Researcher: An aspartate on one of the target's helices stands out, with a leucine and an arginine from the binder both resting against it. The target is a Mov34/MPN/PAD-1 family protein from Mycobacteriales, and the binder is a nanobody, numbered sequentially along its chain.

Target: MNFSPSVIITDEAMDIMLTAGLAELPYETGGILAGFRTEDQVVVTRAAVVPDADSSRREYQLHKRSATEELARLKIGTSAVVGFVGDWHTHPADVPPSSIDVTSLEFVARSAGDLVALVVLPFHQGEPRPVHVRVGRQLGSARLNRRARVTIHHAPLTITSVKAEDLERSAESALKSKETPAT

Starting nanobody: QVQLQESGGGLVQAGGSLRLSCAASGRTSRVFTYGWFRQAPGKEREFVAAILAIADRTYDADSVKGRFAISRDNAKNTVYLQMNSLKPEDTAVYYCAAAVKIGDYSSAEDFQYWGQGTQVTVSS

Here is the predicted structure of the unmutated complex.
Amino acid sequence: MNFSPSVIITDEAMDIMLTAGLAELPYETGGILAGFRTEDQVVVTRAAVVPDADSSRREYQLHKRSATEELARLKIGTSAVVGFVGDWHTHPADVPPSSIDVTSLEFVARSAGDLVALVVLPFHQGEPRPVHVRVGRQLGSARLNRRARVTIHHAPLTITSVKAEDLERSAESALKSKETPAT
Amino acid sequence: QVQLQESGGGLVQAGGSLRLSCAASGRTSRVFTYGWFRQAPGKEREFVAAILAIADRTYDADSVKGRFAISRDNAKNTVYLQMNSLKPEDTAVYYCAAAVKIGDYSSAEDFQYWGQGTQVTVSS
Repeated sequence: MNFSPSVIITDEAMDIMLTAGLAELPYETGGILAGFRTEDQVVVTRAAVVPDADSSRREYQLHKRSATEELARLKIGTSAVVGFVGDWHTHPADVPPSSIDVTSLEFVARSAGDLVALVVLPFHQGEPRPVHVRVGRQLGSARLNRRARVTIHHAPLTITSVKAEDLERSAESALKSKETPAT
Repeated sequence: QVQLQESGGGLVQAGGSLRLSCAASGRTSRVFTYGWFRQAPGKEREFVAAILAIADRTYDADSVKGRFAISRDNAKNTVYLQMNSLKPEDTAVYYCAAAVKIGDYSSAEDFQYWGQGTQVTVSS
């Protein structure tokens, strides 16, 4: 039975990414994704821009300290279920994630020890193009001096009109109401 | 692993009211959203209303806003669709649906479990 993840993104988070991407053309921009996970879904309820102080036309780089600071700001006033679920960046041309992007996703998944999403928003002549989504999955944990294995998945994207706070509240309730196995 | 059974359909005159019920059973603690959809002959299944199982938030299609109301009785694991001011164009088979995965509330493809449907016929 194959693992088949999906990514859910709110209208609000998508709008933040698209708006920031359009404003920075022809330069790349990017940032972080926050939300929660289910067994096989990454649910992005919020997105934030993390400017790259060393930015150039070549590639966006997400700096860990800036990402950590922005995540802390994003979580103010949100549900306790909200955490880091991935990152995003733009391409000023209609191209898929590079091998460098995939290698970065592997590192991020290993660092998080959980499902993480990479969302790449391509543009062509100033117009948004279909979004590319990948999910990194860490299998188990590092043992006996071996790195934890990470698998990379193509994942369908659903943009939802359910509000971030309603999704987050539903996630809180699901955790509290989990059924206990019969003994 | 969720079973849904609709009831309450029937024949009603235009301007009348009807209440549909959907009894949910099985692993209902995992349900994220319940929905009502309808399908008239020769048409695609369309969204009518949805309720988030936990947040108690409801959504209505524009065509039924102000006339239909979705609600839920948590104790009975039952979802209702109150239909008022019925019109002949409301004639359809009405389906109850449940989503156990997170998605959008108005797309039938985001719902994994479906009832068998109940016919509603509105005469002029």

Modeller: That is target Asp166, met by Leu52 and Arg57 of the binder's CDR2 loop. CDR1 touches the same helix, while CDR3 lies against the target's strands and adjoining loops. All the structures and changes in binding here are computed, not measured.

Researcher: If we introduce D104S as the first step, should we expect the binder to improve?

Modeller: No, expect a large decline. Binder Asp104, in CDR3, rests on target Thr160 and hydrogen-bonds to the backbone of Ser161. The shorter serine only grazes that stretch. Losing the hold probably matters in this design, even though binder Tyr105 picks up target Val162. The starting sequence remains the running best.

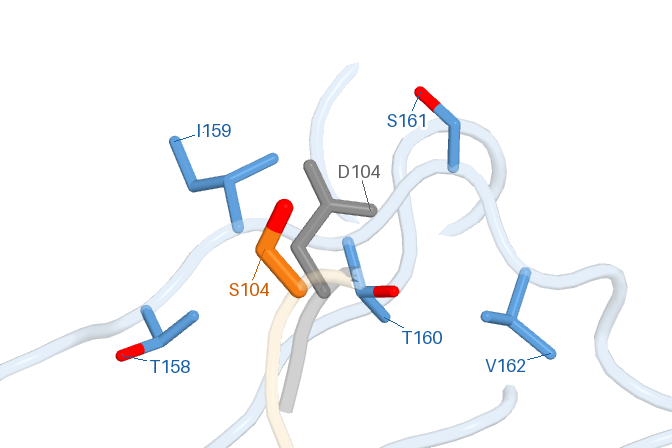
D104S, with the old side chain in gray, the new one in orange, and target Thr158 through Val162 in blue. Dashes in these pictures mark polar contacts in a single prediction; the description keeps to bonds found in a majority of the models.

Researcher: Does I54A compromise binding relative to the running best?

Modeller: No, it's a predicted improvement, and it is carried forward. Binder Ile54, in CDR2, lies against Ser170 and Ser173 of the target helix, while alanine keeps only Ser170. Reduced contact doesn't itself explain a gain, but a bulky, branched hydrocarbon may fit poorly against these small polar residues.

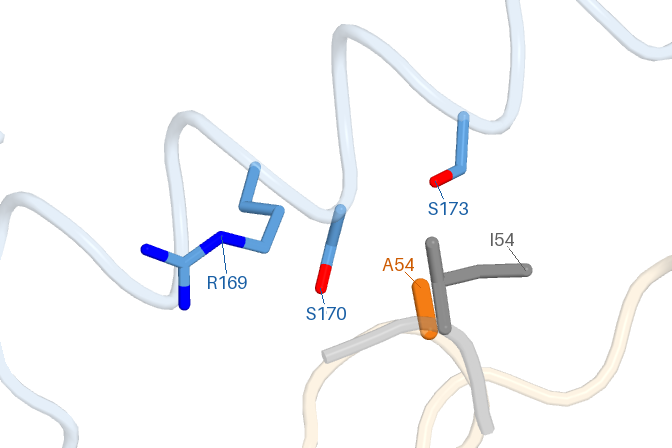
I54A beside target Arg169, Ser170 and Ser173.

Researcher: Tighter or looser binding after F32Y?

Modeller: Neither, really, in the prediction, so phenylalanine stays. Binder Phe32, in CDR1, sits against target Leu167 and Ser170. Tyrosine retains Ser170 but loses Leu167. The aromatic ring seems to serve about equally well either way, with no evident benefit from the added hydroxyl.

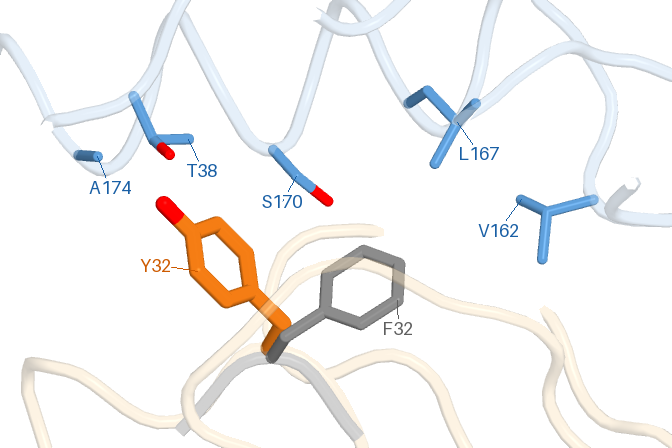
F32Y among target Thr38, Val162, Leu167, Ser170 and Ala174.

Researcher: Where does the D110A variant land relative to the running best?

Modeller: Far below it in predicted binding. Binder Asp110, in CDR3, only brushes target Thr158, and alanine makes no lasting contact, so the direct contacts explain little. Elsewhere, binder Phe32 and Ala54 lose target Leu167 and Ser170, while binder Tyr59, Ile102 and Tyr105 gain contacts. That rearrangement suggests the aspartate helps position the loop, and it stays.

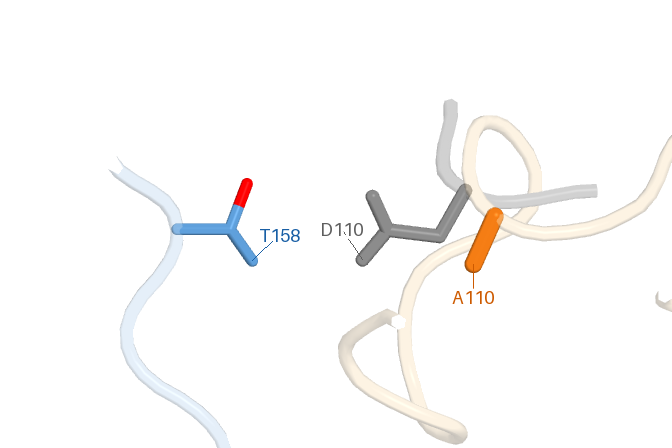
D110A near target Thr158.

Researcher: Give a verdict on Y105D: tighter, looser, or the same binding?

Modeller: Much looser, as modelled. Binder Tyr105 lies on target Ser161, whereas aspartate meets Val162. New hydrogen bonds form from binder Tyr59 and Asp104, but binder Ile102 comes off target Val43. Trading a broad ring for another negative charge beside Asp104 may unsettle CDR3, and the mutation is dropped.

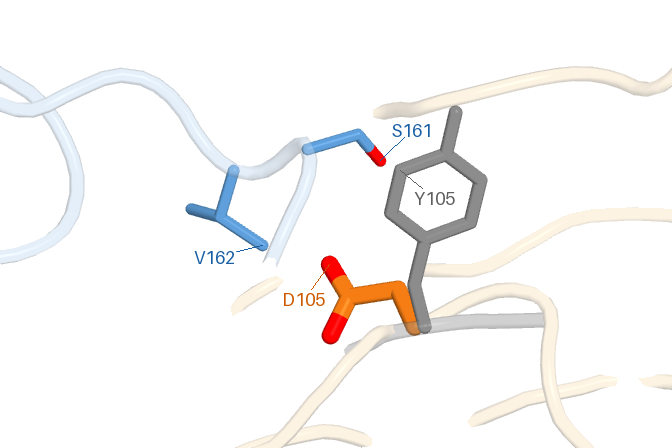
Y105D beside target Ser161 and Val162.

Researcher: Is L52R a neutral change as far as binding goes?

Modeller: No, it's predicted to be highly detrimental. Binder Leu52 rests against target Asp166, so arginine might look like a natural charge partner. However, the variant cannot be placed reliably on the target, leaving its contacts unknown. A long, charged side chain may simply not fit where leucine does.

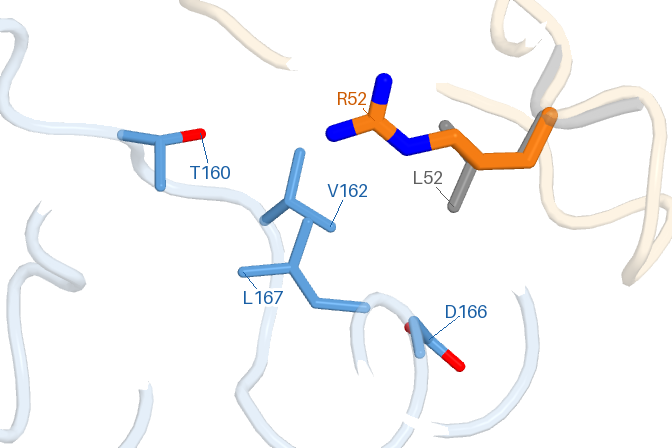
L52R laid onto the earlier design's pose, with target Thr160, Val162, Asp166 and Leu167.

Researcher: If we introduce Y105R, should we expect an improvement?

Modeller: No, expect a steep decline. Arginine hydrogen-bonds to target Ser161 and reaches Val162, while binder Asp104 trades its bond to the Ser161 backbone for one to the side chain. With both charges faring badly at binder position 105, the likely preference is for tyrosine's uncharged ring, which stays.

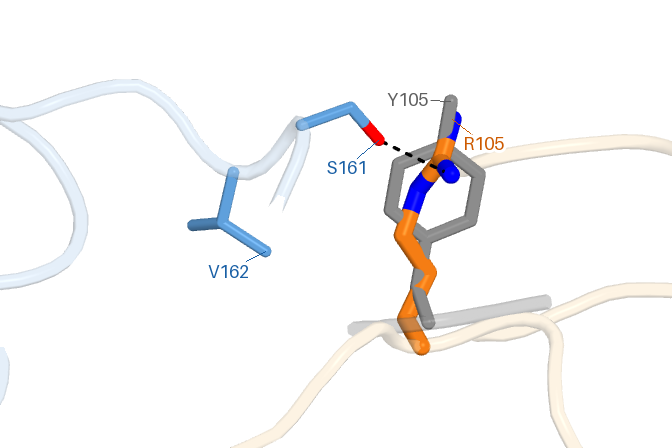
Y105R beside target Ser161 and Val162.

Researcher: Does G103Y compromise binding relative to the running best?

Modeller: Yes, it weakens predicted binding. Binder Gly103 makes a backbone hydrogen bond to target Thr160. Tyrosine preserves it and adds contact with target Ile8 and Thr158, but binder Ile102 loses its own contact with Ile8. The new ring appears to compete with its neighbour for space.

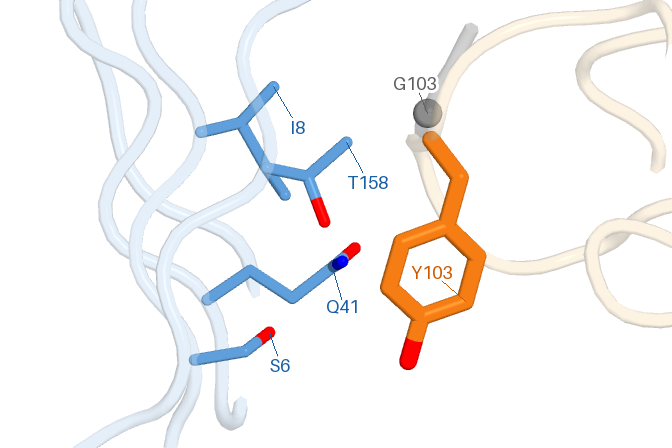
G103Y among target Ser6, Ile8, Gln41 and Thr158.

Researcher: Tighter or looser after F32W?

Modeller: Tighter, by the prediction, and F32W joins I54A in the running best. Where phenylalanine touches target Leu167 and Ser170, tryptophan spans Val162 and Leu167. Binder Tyr105 also gains Val162, although binder Ala54 leaves Ser170. The larger ring plausibly covers this hydrophobic patch more fully.

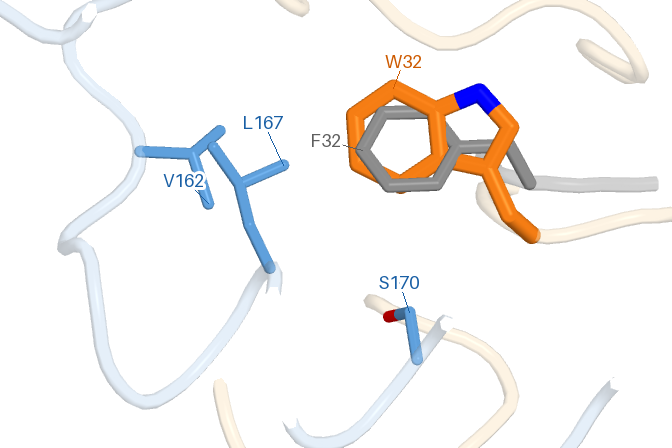
F32W with target Val162, Leu167 and Ser170.

Researcher: Where does D104K land against that running best?

Modeller: Far below it, as computed. Binder Asp104 here hydrogen-bonds to target Thr160 and the Ser161 backbone. Lysine gives up both and lies against Thr158 instead. Its side chain is longer, oppositely charged and unable to accept hydrogen bonds, any of which could make it a poor fit.

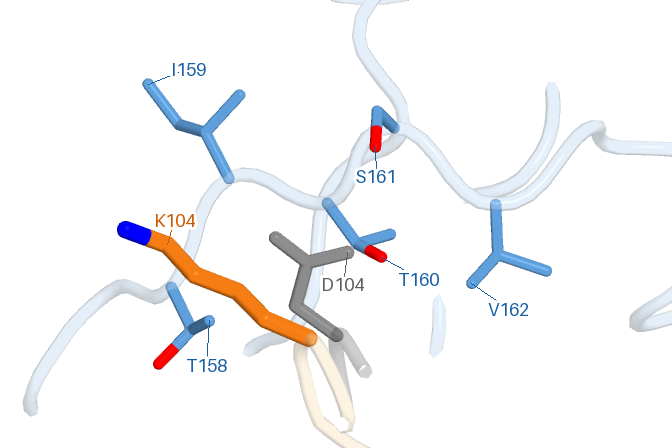
D104K alongside target Thr158 through Val162.

Researcher: What is the verdict on G103T: tighter, looser, or the same?

Modeller: Looser in the prediction, so glycine stays. Threonine keeps the backbone bond to target Thr160 and adds contact with Thr158, so the contacts show no obvious penalty. Since tyrosine also loses ground here, the binder may need glycine's small size or backbone freedom to lie against this strand.

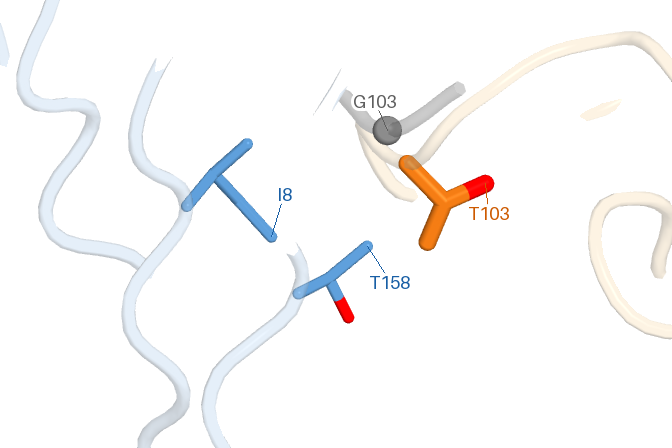
G103T near target Ile8 and Thr158.

Researcher: Is R57I neutral as far as binding goes?

Modeller: Yes, it's predicted to be about neutral, and it isn't carried forward. Binder Arg57 forms a salt bridge with target Asp166. Isoleucine loses the bridge but touches Asp166 and Arg169. Binder Ala54 and Ala55 settle onto the target helix, while binder Ile102 loses target Val43. The added packing may offset the lost charge pair.

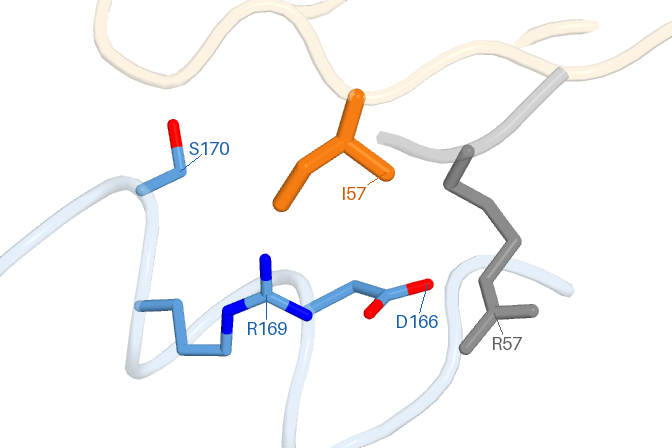
R57I beside target Asp166, Arg169 and Ser170.

Researcher: If the next step introduces K101F, should we expect the binder to improve?

Modeller: No, expect a large decline. Binder Lys101, in CDR3, makes a salt bridge with Asp40 in a target loop. Phenylalanine rests on target Gln41 instead, and binder Ile102 slips off target Val43. New helix contacts from binder Ala54 and Tyr59 apparently cannot make up for this, so lysine stays.

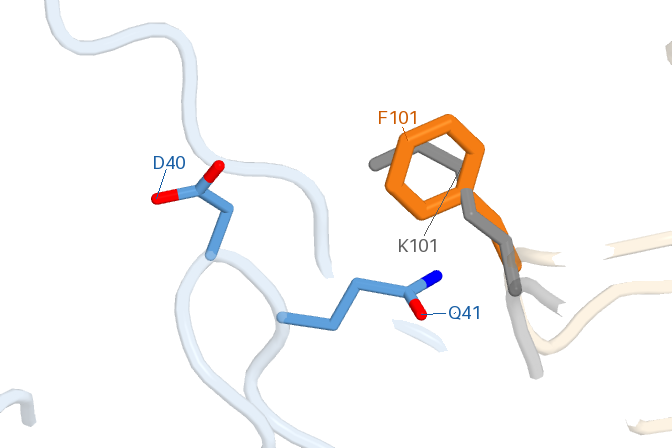
K101F beside target Asp40 and Gln41.

Researcher: Does I102F compromise binding relative to the running best?

Modeller: No, it improves predicted binding and is kept. Binder Ile102 touches target Ile8 and Val43. Phenylalanine gives up Ile8, holds Val43 and the backbone hydrogen bond to Gln41, and adds Phe36, Thr38, Ser170, Ala171 and Leu175. The ring seems to fill a largely hydrophobic pocket between the target's strands and helix.

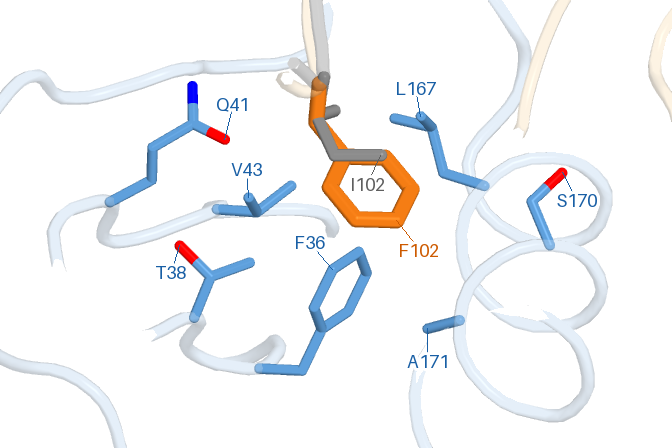
I102F among target Phe36, Thr38, Gln41, Val43, Leu167, Ser170 and Ala171.

Researcher: Tighter or looser after D104S on this running best?

Modeller: Neither, really: predicted binding is about the same, and aspartate stays. Serine still rests on target Thr160 but lacks the hydrogen bonds to Thr160 and Ser161. The same mutation is very costly in the starting design. Perhaps the accumulated mutations make those bonds less necessary, though no single one can be credited.

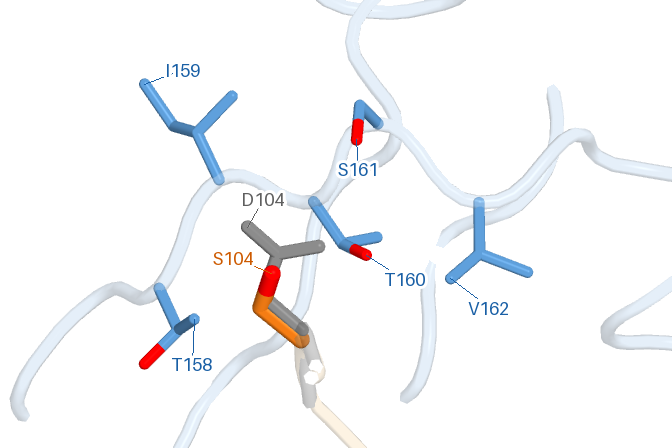
D104S alongside target Thr158 through Val162.

Researcher: Where does the S29L variant land?

Modeller: Far below the running best in the prediction. Binder Ser29, in CDR1, only skims target Ser173, Ala174 and Ser177. The leucine variant has no dependable bound arrangement, so contacts can't explain the loss. One possibility is that this rim has room only for a small residue.

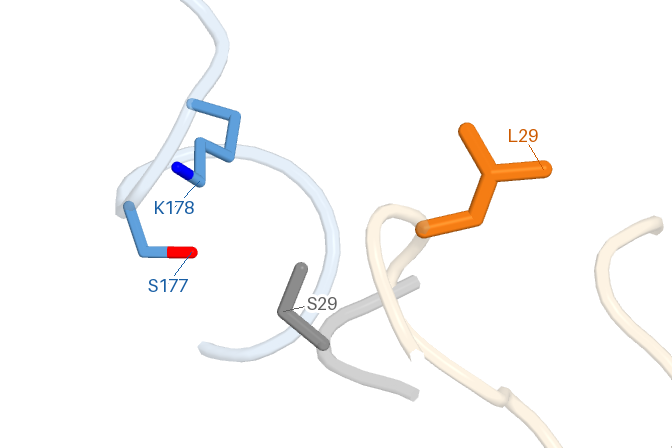
S29L laid onto the earlier design's pose, near target Ser177 and Lys178.

Researcher: Give a verdict on W32E: tighter, looser, or the same?

Modeller: Much looser, as modelled. In the running best, binder Trp32 covers target Val162, Leu167 and Ser170. Glutamate scarcely reaches Ser170, and binder Phe102 loses target Ala171, although binder Tyr59 gains a hydrogen bond to target Asp166. A charged carboxylate is presumably a poor substitute for a ring over hydrophobic side chains.

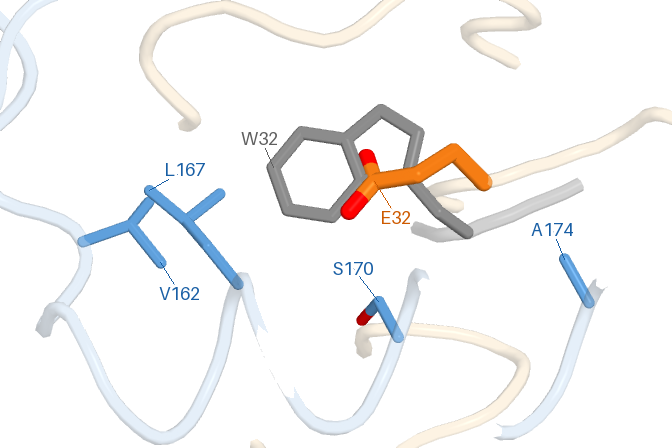
W32E with target Val162, Leu167, Ser170 and Ala174.

Researcher: Which design comes out best overall?

Modeller: The one carrying I54A, F32W and I102F. It is predicted to bind far better than the start, and its interface is modelled with confidence.

Final nanobody: QVQLQESGGGLVQAGGSLRLSCAASGRTSRVWTYGWFRQAPGKEREFVAAILAAADRTYDADSVKGRFAISRDNAKNTVYLQMNSLKPEDTAVYYCAAAVKFGDYSSAEDFQYWGQGTQVTVSS

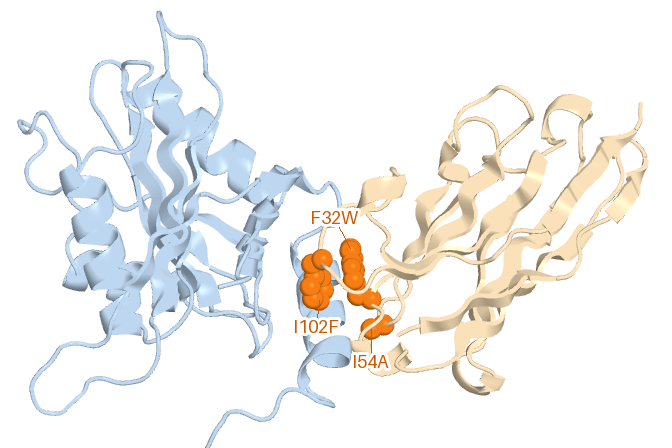
The whole final complex, with the target in pale blue, the binder in pale orange, and the side chains changed by F32W, I54A and I102F as orange spheres.

Researcher: What does this target want from a binder?

Modeller: The predictions favor large aromatic side chains on its hydrophobic surfaces: binder Trp32 over target Val162 and Leu167, and binder Phe102 in the pocket lined by target Phe36, Val43, Ala171 and Leu175. At binder position 54, facing the helix, they prefer alanine to isoleucine.

Along the binder's CDR3, they favor a positive Lys101 opposite target Asp40, glycine at 103, and tyrosine at 105, with backbone hydrogen bonds from positions 102 and 103 to target Gln41 and Thr160. Aspartate is the safest choice at binder position 104, since serine matches it only in the improved design. Salt bridges differ in value, as binder Arg57 can give way to isoleucine with little predicted change.

They disfavor charge at binder positions 32 and 105, arginine for Leu52, lysine at 104 and added bulk at 103. They also favor keeping binder Ser29 and Asp110, which hardly touch the target yet are costly to replace with leucine and alanine, respectively.